Biochemist: A loop tyrosine, with two binder leucines resting against it, marks this site on a YdhG-like domain-containing protein.

The target sequence is: MTDGKLADIDRYIASFPPDAAFILERLRETVHAAAPGITESFKYDMPVFLWGDSHVFYVGGWKKHVGLYPVYPQAPDLEAELAPLRAGKDTVRLVYSKPIPYPLVTRLVKARIKELKARR

The starting binder, a nanobody numbered sequentially along its chain, is: QVQLQESGGGLVQAGGSLRLSCAASERIDSFLAIGWFRQGPGKEREFAAAINNLLDRTYYADSVKGRFTISRDNDKNTVYLQMNSLKPDDTAVYYCAAQKGRPVDEVDEAEAYDYWGQGTQVTVSS

A model of the two together, with the target as the first chain:
């Protein structure tokens, strides 16, 4: 059965030019591959990935980049890798015209879930 | 059909306080950001304060920091701007504005906001 929230995310991705839509779909796949139990929702007119009732991060497609929100401050070594991609304290920006670091996204998802588990 | 309606403006003496309200036709937490801009006589519209609901953060222009406080009441679909220690330079039309699909790091840029109220006049006398 098709989930209405999945239909919203499919329409969202399809609304972008092919290069951006491809990256958004690859990011979606990367997030789901990073951990079991991740679900999708739609809020603020953009996709959000959830683990239980908690957000992993939102994904926003823009003219020249994808934004990930929030990506909270990380441990020093991971934060050093994020530094060239930071657009603010809690924002990561992935520019379409540059190689997308899918392995780094996997690490961000895993780090967020580790944080969420620690709060339980 | 998003509608925003400001209220609470008026005339006040320097050093006084006012509380502005912005009633929204939708839930406040359905907007990525909502906030206040102002336009003084002969000036360009400028940012005053905003809430980013995604990041759960408030932002203030340097000219109002420490004197203005933005807050929200989700049950009443209303955002407030408490303005203390008012100065004649705070005289302006104050506009409520909201956005849904802009990058979160542009909360202080008027071009990022899709929905605007009609404005409420605040006049601060010396």
């Amino acid at each position: 059965m098709t989930d209405g929230k999945l239909a919203d995310i499919d329409r969202y991705i399809a609304s972008f030019p092919p290069d951006a839509a491809f990256i958004l779909e690859r990011l979606r796949e990367t997030v789901h591959a990073a951990a079991p139990g991740i679900t999708e929702s739609f809020k603020y007119d953009m996709p959000v990935f959830l683990w239980g009732d908690s957000h992993v991060f939102y994904v926003g497609g823009w003219k020249k980049h994808v934004g990930l929100y929030p990506v909270y401050p990380q441990a020093p070594d991971l934060e050093a890798e994020l530094a060239p991609l930071r657009a603010g304290k809690d924002t990561v920006r992935l520019v379409y015209s540059k190689p997308i670091p899918y392995p780094l996204v996997t690490r961000l998802v895993k780090a967020r879930i580790k944080e969420l588990k620690a709060r339980r | 059909q998003v509608q925003l309606q400001e209220s609470g403006g008026g005339l006040v003496q320097a050093g006084g306080s006012l509380r502005l309200s912005c009633a929204a036709s939708e839930r406040i937490d359905s907007f990525l950001a909502i906030g206040w801009f102002r336009q003084g006589p002969g000036k360009e519209r400028e940012f005053a304060a905003a809430i980013n609901n995604l990041l759960d953060r408030t932002y203030y222009a340097d000219s109002v920091k420490g004197r203005f406080t933005i807050s929200r009441d989700n049950d009443k679909n209303t955002v407030y701007l408490q303005m203390n220690s008012l100065k004649p330079d705070d005289t302006a039309v104050y506009y409520c504005a909201a956005q849904k699909g802009r990058p979160v790091d542009e909360v202080d840029e008027a071009e990022a906001y899709d929905y605007w109220g009609q404005g409420t006049q605040v006049t601060v006398s010396s």

What kind of evidence do we have?

Structural biologist: Every structure and every verdict on binding here is computed, not measured. All changes are in the binder, and each candidate is compared with the parent sequence, the best design so far.

Biochemist: Take Leu32→Met + Val104→Met. Leu32 in CDR1 rests on that tyrosine, target Tyr44, and Val104 in CDR3 on target Tyr69.

Structural biologist: Predicted affinity decreases sharply, and no reliable pose emerges. Longer, more flexible methionines may fit these rings less well than branched side chains, but either change could be responsible.

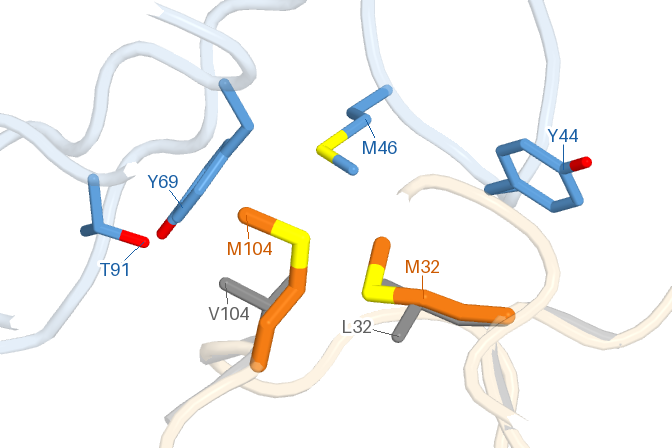
Leu32→Met + Val104→Met is overlaid on the parent pose, with old side chains gray, new ones orange, and target residues, including Tyr44 and Tyr69, blue. Here and below, any dashes link polar atoms that lie close in one sampled model; a bond that most other predictions lack is treated as absent in the text.

Biochemist: What about Leu32→Asp + Gly101→Asp? Leu32 lies against target Tyr44, while Gly101 grazes target Tyr44 and Trp62.

Structural biologist: This is expected to reduce affinity greatly. The binder cannot be placed with confidence, though burying carboxylates beside aromatic rings would plausibly cost them water with little compensation.

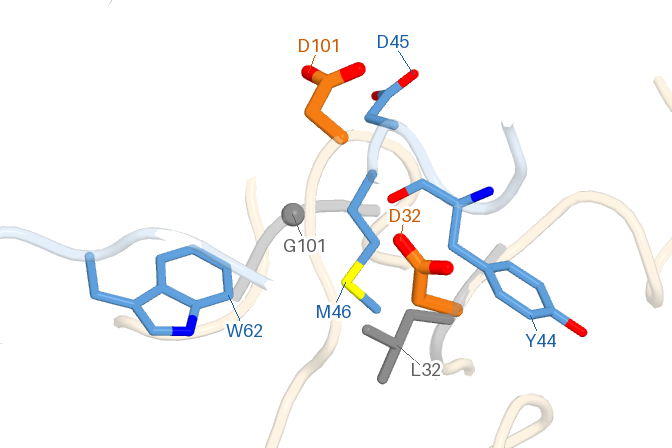
Leu32→Asp + Gly101→Asp is overlaid on the parent pose near target Tyr44, Asp45 and Trp62.

Biochemist: And Pro103→His + Asp105→Glu? Pro103 sits against target Trp62, and Asp105 forms a salt bridge with target Arg93.

Structural biologist: Predicted affinity increases greatly, and this becomes the parent sequence. Glu105 keeps the bridge and also lies against target Tyr69 and Thr91, while His103 has no stable partner. Binder Asp29 gains a backbone hydrogen bond to target Tyr44, and binder Leu54 and Leu55 reach target Met46 and Thr91, respectively. Binder Lys100 eases off target Asp45. Glutamate's extra reach may help, as may freeing the loop from proline.

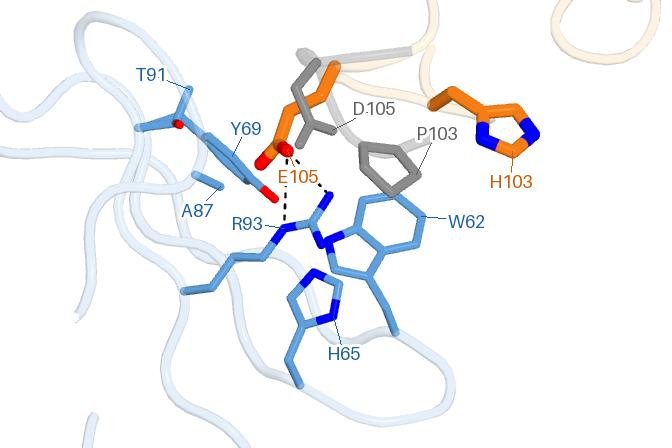
Pro103→His + Asp105→Glu appears with target Trp62, Tyr69, Thr91 and Arg93.

Biochemist: How does Phe31→Ile + Glu105→Asp fare? Phe31 in CDR1 brushes target Tyr44, and Glu105 meets target Tyr69, Thr91 and Arg93.

Structural biologist: Predicted affinity decreases. Asp105 still pairs with target Arg93 and hydrogen-bonds to Thr91, but no longer lies against Tyr69. That suggests length matters as well as charge, although Ile31, still brushing the target, may contribute.

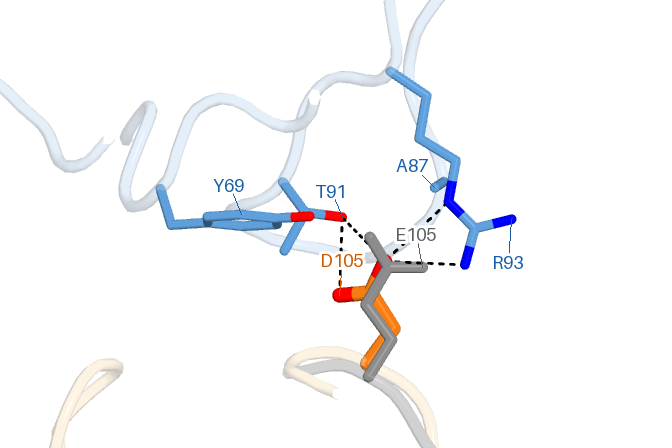
Glu105→Asp is shown beside target Tyr69, Thr91 and Arg93.

Biochemist: Consider Arg102→Gly + Glu106→Val in CDR3. Arg102 skims target Trp62, and Glu106 has a salt bridge to target Arg93.

Structural biologist: The pair is expected to enhance affinity, and both changes enter the parent sequence. Gly102 makes a backbone-to-backbone hydrogen bond with target Tyr44. Val106 and Glu105 settle against target Trp62, the glutamate also hydrogen-bonding to it. Binder Val104 replaces Leu54 against target Met46, and packing on target Thr91 is lost. Glycine may let the backbone approach while valine covers the indole, but their contributions cannot be separated.

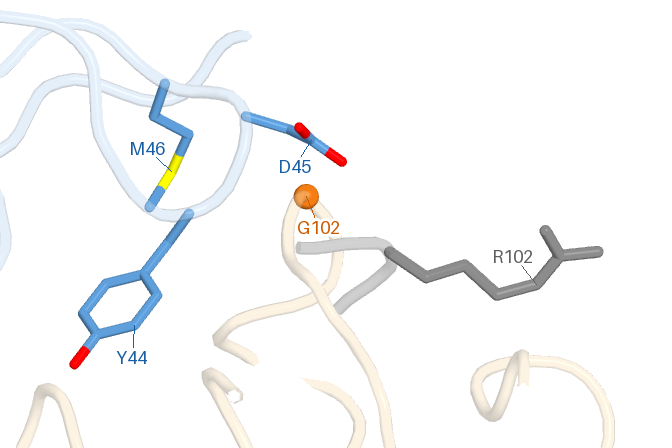
Arg102→Gly is shown with target Tyr44, Asp45 and Met46.

Biochemist: What happens with Lys100→Ser + Val104→Ile? Lys100 in CDR3 grazes target Tyr44 and Asp45, while Val104 nestles against target Met46 and Tyr69.

Structural biologist: Here predicted affinity decreases. Ser100 gains a hydrogen bond to target Asp45 and Ile104 keeps both of valine's partners, so the contacts do not explain the loss.

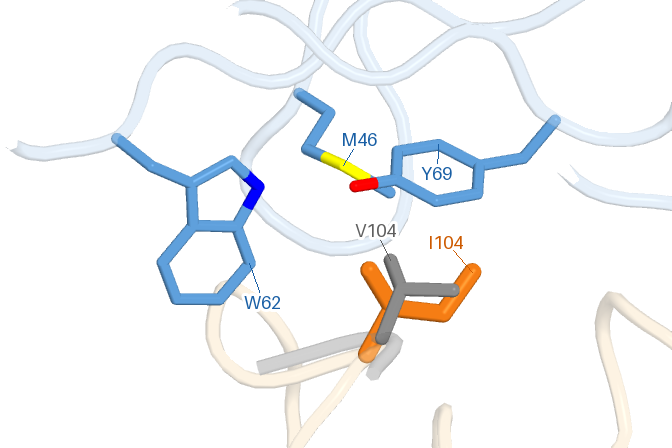
Val104→Ile appears among target Met46, Trp62 and Tyr69.

Biochemist: And Asp29→Arg + Leu54→His? Asp29 in CDR1 has its backbone bond to target Tyr44, and Leu54 in CDR2 touches target Tyr44, Tyr58 and Tyr69.

Structural biologist: A large decrease in affinity is predicted, with no trustworthy pose. Polar histidine may suit that tyrosine cluster poorly, though the charge reversal at binder position 29 could also matter.

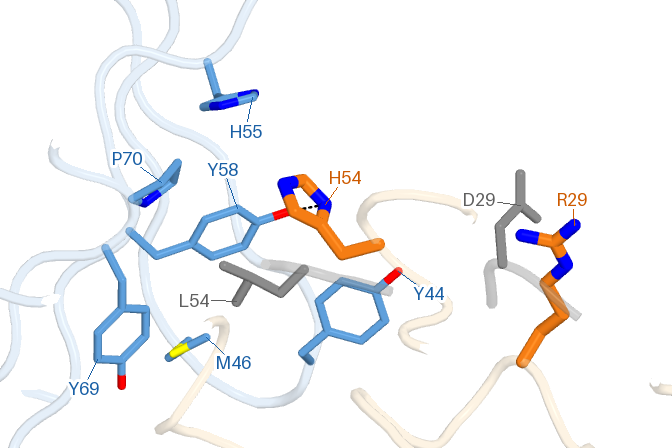
Asp29→Arg + Leu54→His is drawn with target Tyr44, Tyr58 and Tyr69.

Biochemist: Suppose the candidate is Phe31→Ile + Leu54→Ser. Phe31 only skims target Tyr44, whereas Leu54 contacts the tyrosine cluster.

Structural biologist: Predicted affinity decreases steeply. Ser54 retains target Tyr44 and Tyr58 but loses Tyr69, and binder Val106 leaves target Trp62. Binder Leu55 picks up target Tyr69, and binder Asp29 adds a backbone bond to target Lys43. Serine may be too small and polar to fill leucine's place, but Ile31, though peripheral, has now appeared in two candidates predicted to be weaker.

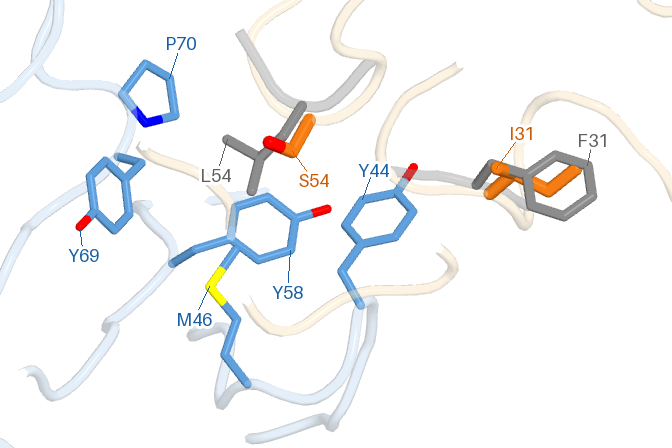
Phe31→Ile + Leu54→Ser appears beside target Tyr44, Tyr58 and Tyr69.

Biochemist: What of Lys100→Arg + Ala110→Pro? Lys100 lightly touches target Tyr44 and Asp45, and Ala110 in CDR3 has no lasting contact.

Structural biologist: Predicted affinity is about the same, so the parent sequence stays. Arg100 remains marginal and Pro110 finds no partner, which may explain the tolerance.

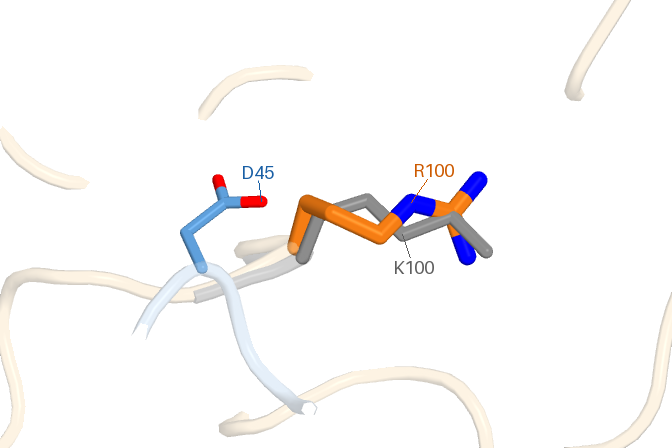
Lys100→Arg is shown near target Asp45.

Biochemist: How about Asp29→Ser + Ala110→Pro? Asp29 makes the backbone bond to target Tyr44, while Ala110 is unengaged.

Structural biologist: Little change in affinity is expected. Ser29 preserves the bond, presumably because it does not require a carboxylate, and Pro110 stays unengaged. Neither change is kept.

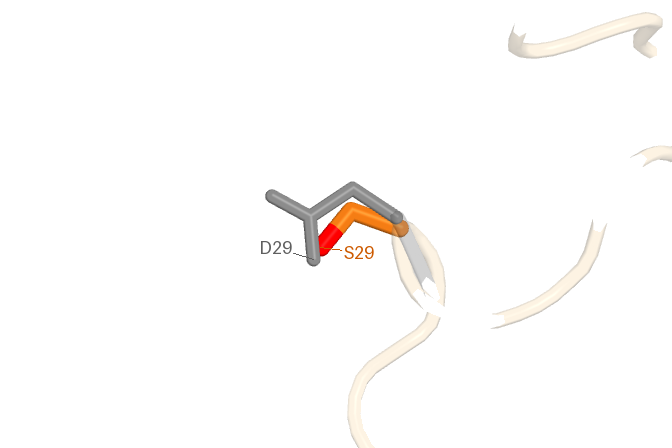
Asp29→Ser is shown with no target residue close enough to draw.

Biochemist: Take Leu32→Phe + Arg57→Asn. Leu32 leans on target Tyr44. Arg57 in CDR2 forms a salt bridge with target Asp90 while lying against the like-charged target Lys89.

Structural biologist: This is expected to reduce affinity substantially. Phe32 still meets target Tyr44 and Asn57 still meets target Lys89, but the bridge disappears, as does binder Val106's contact with target Trp62. The bridge may be worth more than relief from repulsion, or the bulkier phenylalanine may shift the fit.

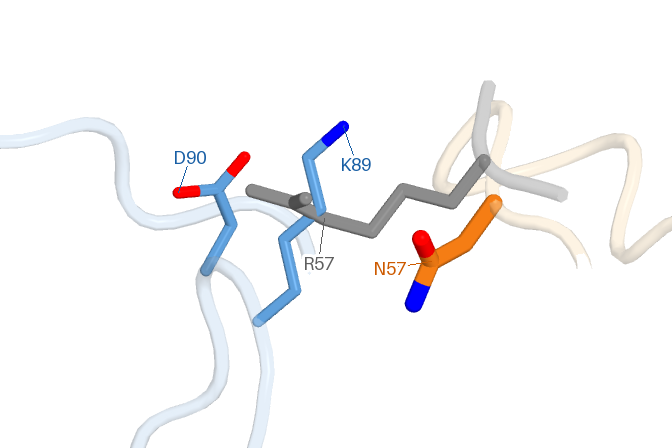
Arg57→Asn appears with target Lys89 and Asp90.

Biochemist: And Lys100→Arg + Glu105→Phe? Lys100 grazes target Tyr44 and Asp45. Glu105 hydrogen-bonds to target Trp62, His65 and Tyr69, and pairs with Arg93.

Structural biologist: Predicted affinity decreases greatly. Phe105 lies against target Tyr69 and Thr91 without any of those polar bonds, and binder Val106 loses target Trp62. Arg100 stays peripheral and is tolerated in an earlier candidate, so the likelier inference is that this pocket needs a charged hydrogen-bond acceptor despite its aromatic lining.

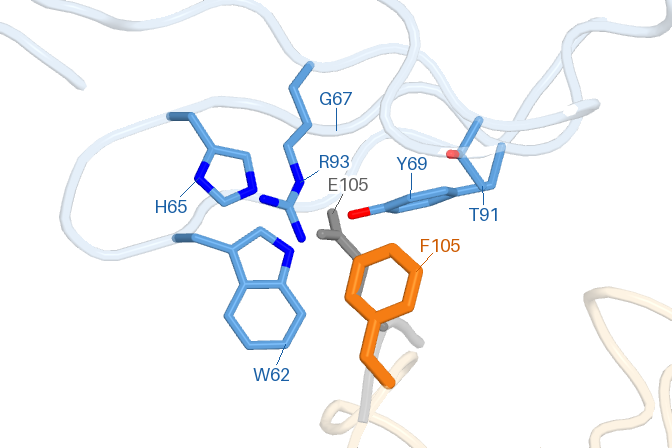
Glu105→Phe is drawn among target Trp62, His65, Tyr69 and Arg93.

Biochemist: What does Lys100→Arg + Asp114→Asn do? Lys100 has those same glancing contacts, and Asp114 in CDR3 has no consistent partner.

Structural biologist: It leaves predicted affinity essentially unchanged, and the parent sequence stands. Neither residue gains a contact, so the charge at binder position 114 seems to matter little.

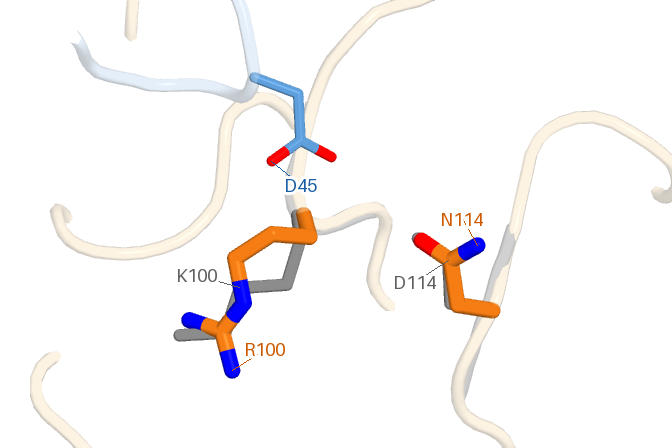
Lys100→Arg + Asp114→Asn is shown with target Asp45.

Biochemist: Consider Asp29→Ser + Ala112→Val. Asp29 has its backbone bond to target Tyr44, and Ala112 in CDR3 holds no stable contact.

Structural biologist: Predicted affinity holds level, and neither change carries forward. The bond survives again, and Val112 apparently has no target surface on which to use its added bulk.

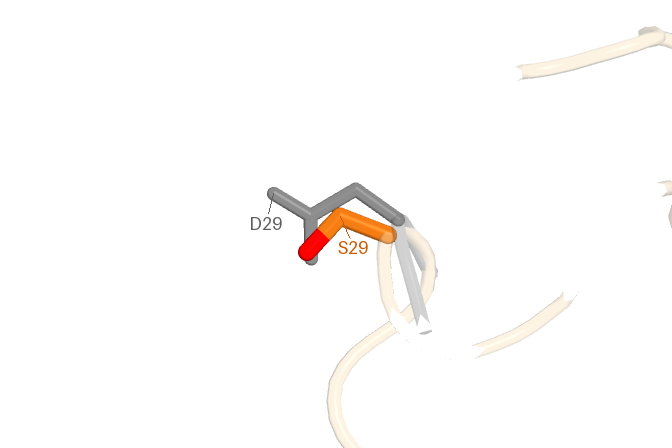
Asp29→Ser appears without any target residue in drawing range.

Biochemist: What about Leu55→Phe + Lys100→Arg? Leu55 in CDR2 rests on target Pro70, and Lys100 skims target Tyr44 and Asp45.

Structural biologist: No appreciable shift in affinity is predicted, so the parent sequence remains. Phe55 spreads across target Tyr69, Pro70 and Asp90, while Arg100 stays marginal. The broader contact brings no evident benefit, and the structure does not say why.

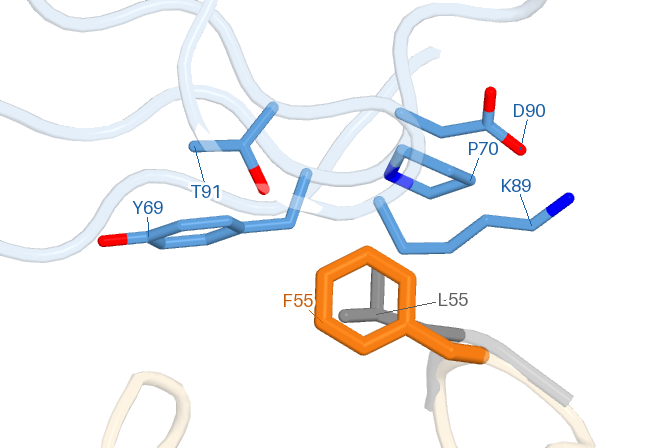
Leu55→Phe is shown beside target Tyr69, Pro70 and Asp90.

Biochemist: And Leu54→Trp + Gly102→Ile? Leu54 sits among the target tyrosines, and Gly102 bonds to the backbone of target Tyr44.

Structural biologist: Predicted affinity decreases sharply, and the binder's placement is uncertain. Tryptophan may overfill the cluster, or branched isoleucine may prevent a backbone shape that glycine allows.

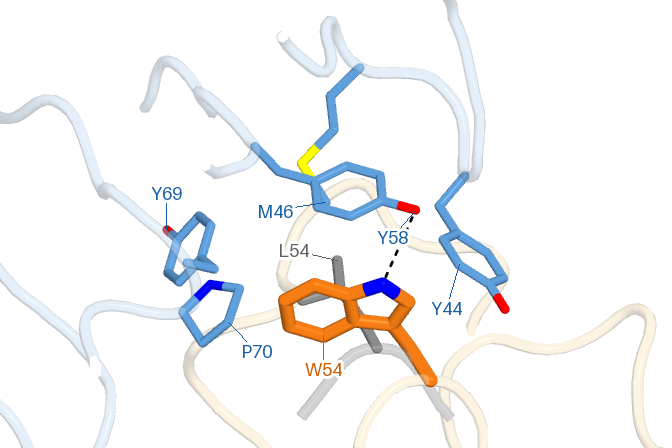
Leu54→Trp appears with target Tyr44, Tyr58 and Tyr69.

Biochemist: How does Phe31→Asn + Glu105→Pro fare? Phe31 brushes target Tyr44, and Glu105 links target Trp62, His65, Tyr69 and Arg93.

Structural biologist: The pair is expected to reduce affinity greatly, leaving no dependable pose. Proline removes the carboxylate and constrains the loop, a plausible cause, though Asn31 cannot be excluded.

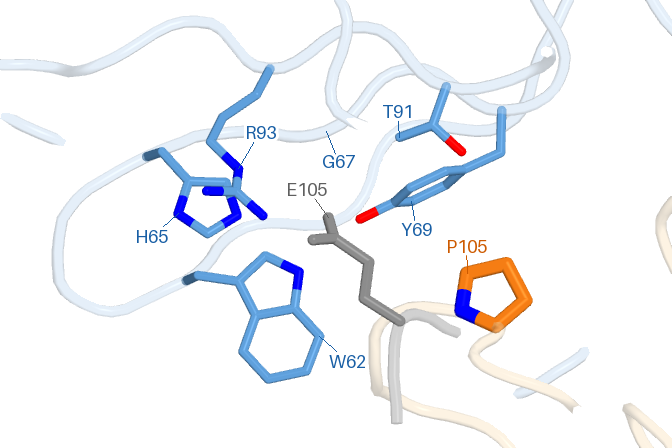
Glu105→Pro is drawn with target Trp62, His65, Tyr69 and Arg93.

Biochemist: Which design comes out best overall?

Structural biologist: The one carrying Arg102→Gly + Pro103→His + Asp105→Glu + Glu106→Val. Predicted affinity increases greatly over the start, and the interface is modelled with confidence.

Its sequence is: QVQLQESGGGLVQAGGSLRLSCAASERIDSFLAIGWFRQGPGKEREFAAAINNLLDRTYYADSVKGRFTISRDNDKNTVYLQMNSLKPDDTAVYYCAAQKGGHVEVVDEAEAYDYWGQGTQVTVSS

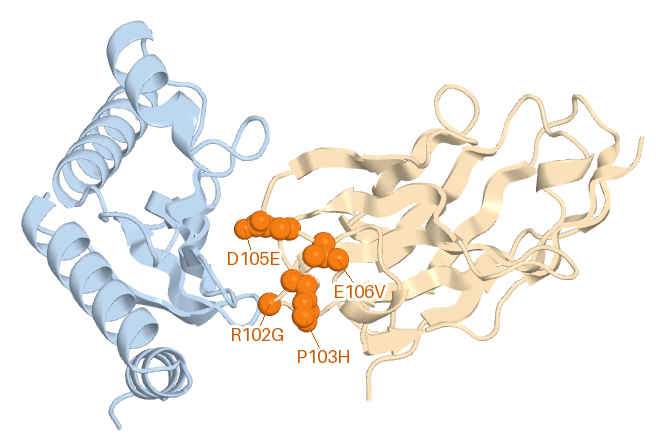
The whole complex shows the target in pale blue and the binder in pale orange, with side chains that differ from the start as orange spheres.

Biochemist: So what does this target want from a binder?

Structural biologist: The predictions favor modest aliphatic side chains against its aromatic surface: binder Leu32 on target Tyr44, Leu54 in the target's tyrosine cluster, Val104 on target Met46 and Tyr69, and Val106 on target Trp62. They favor glutamate at binder position 105, long enough to join target Arg93 with Trp62, His65 and Tyr69. Glycine at 102 supplies a backbone bond to target Tyr44, and arginine at 57 pairs with target Asp90.

Because the changes come in pairs, these individual preferences are inferences. The binder appears to tolerate Ser29, Phe55, Arg100 and the changes at 110, 112 and 114, without gain. The predictions argue against polar or oversized replacements for Leu32 and Leu54, lengthening Val104, adding bulk at Gly102, giving up Arg57's salt bridge, and shortening or neutralizing Glu105.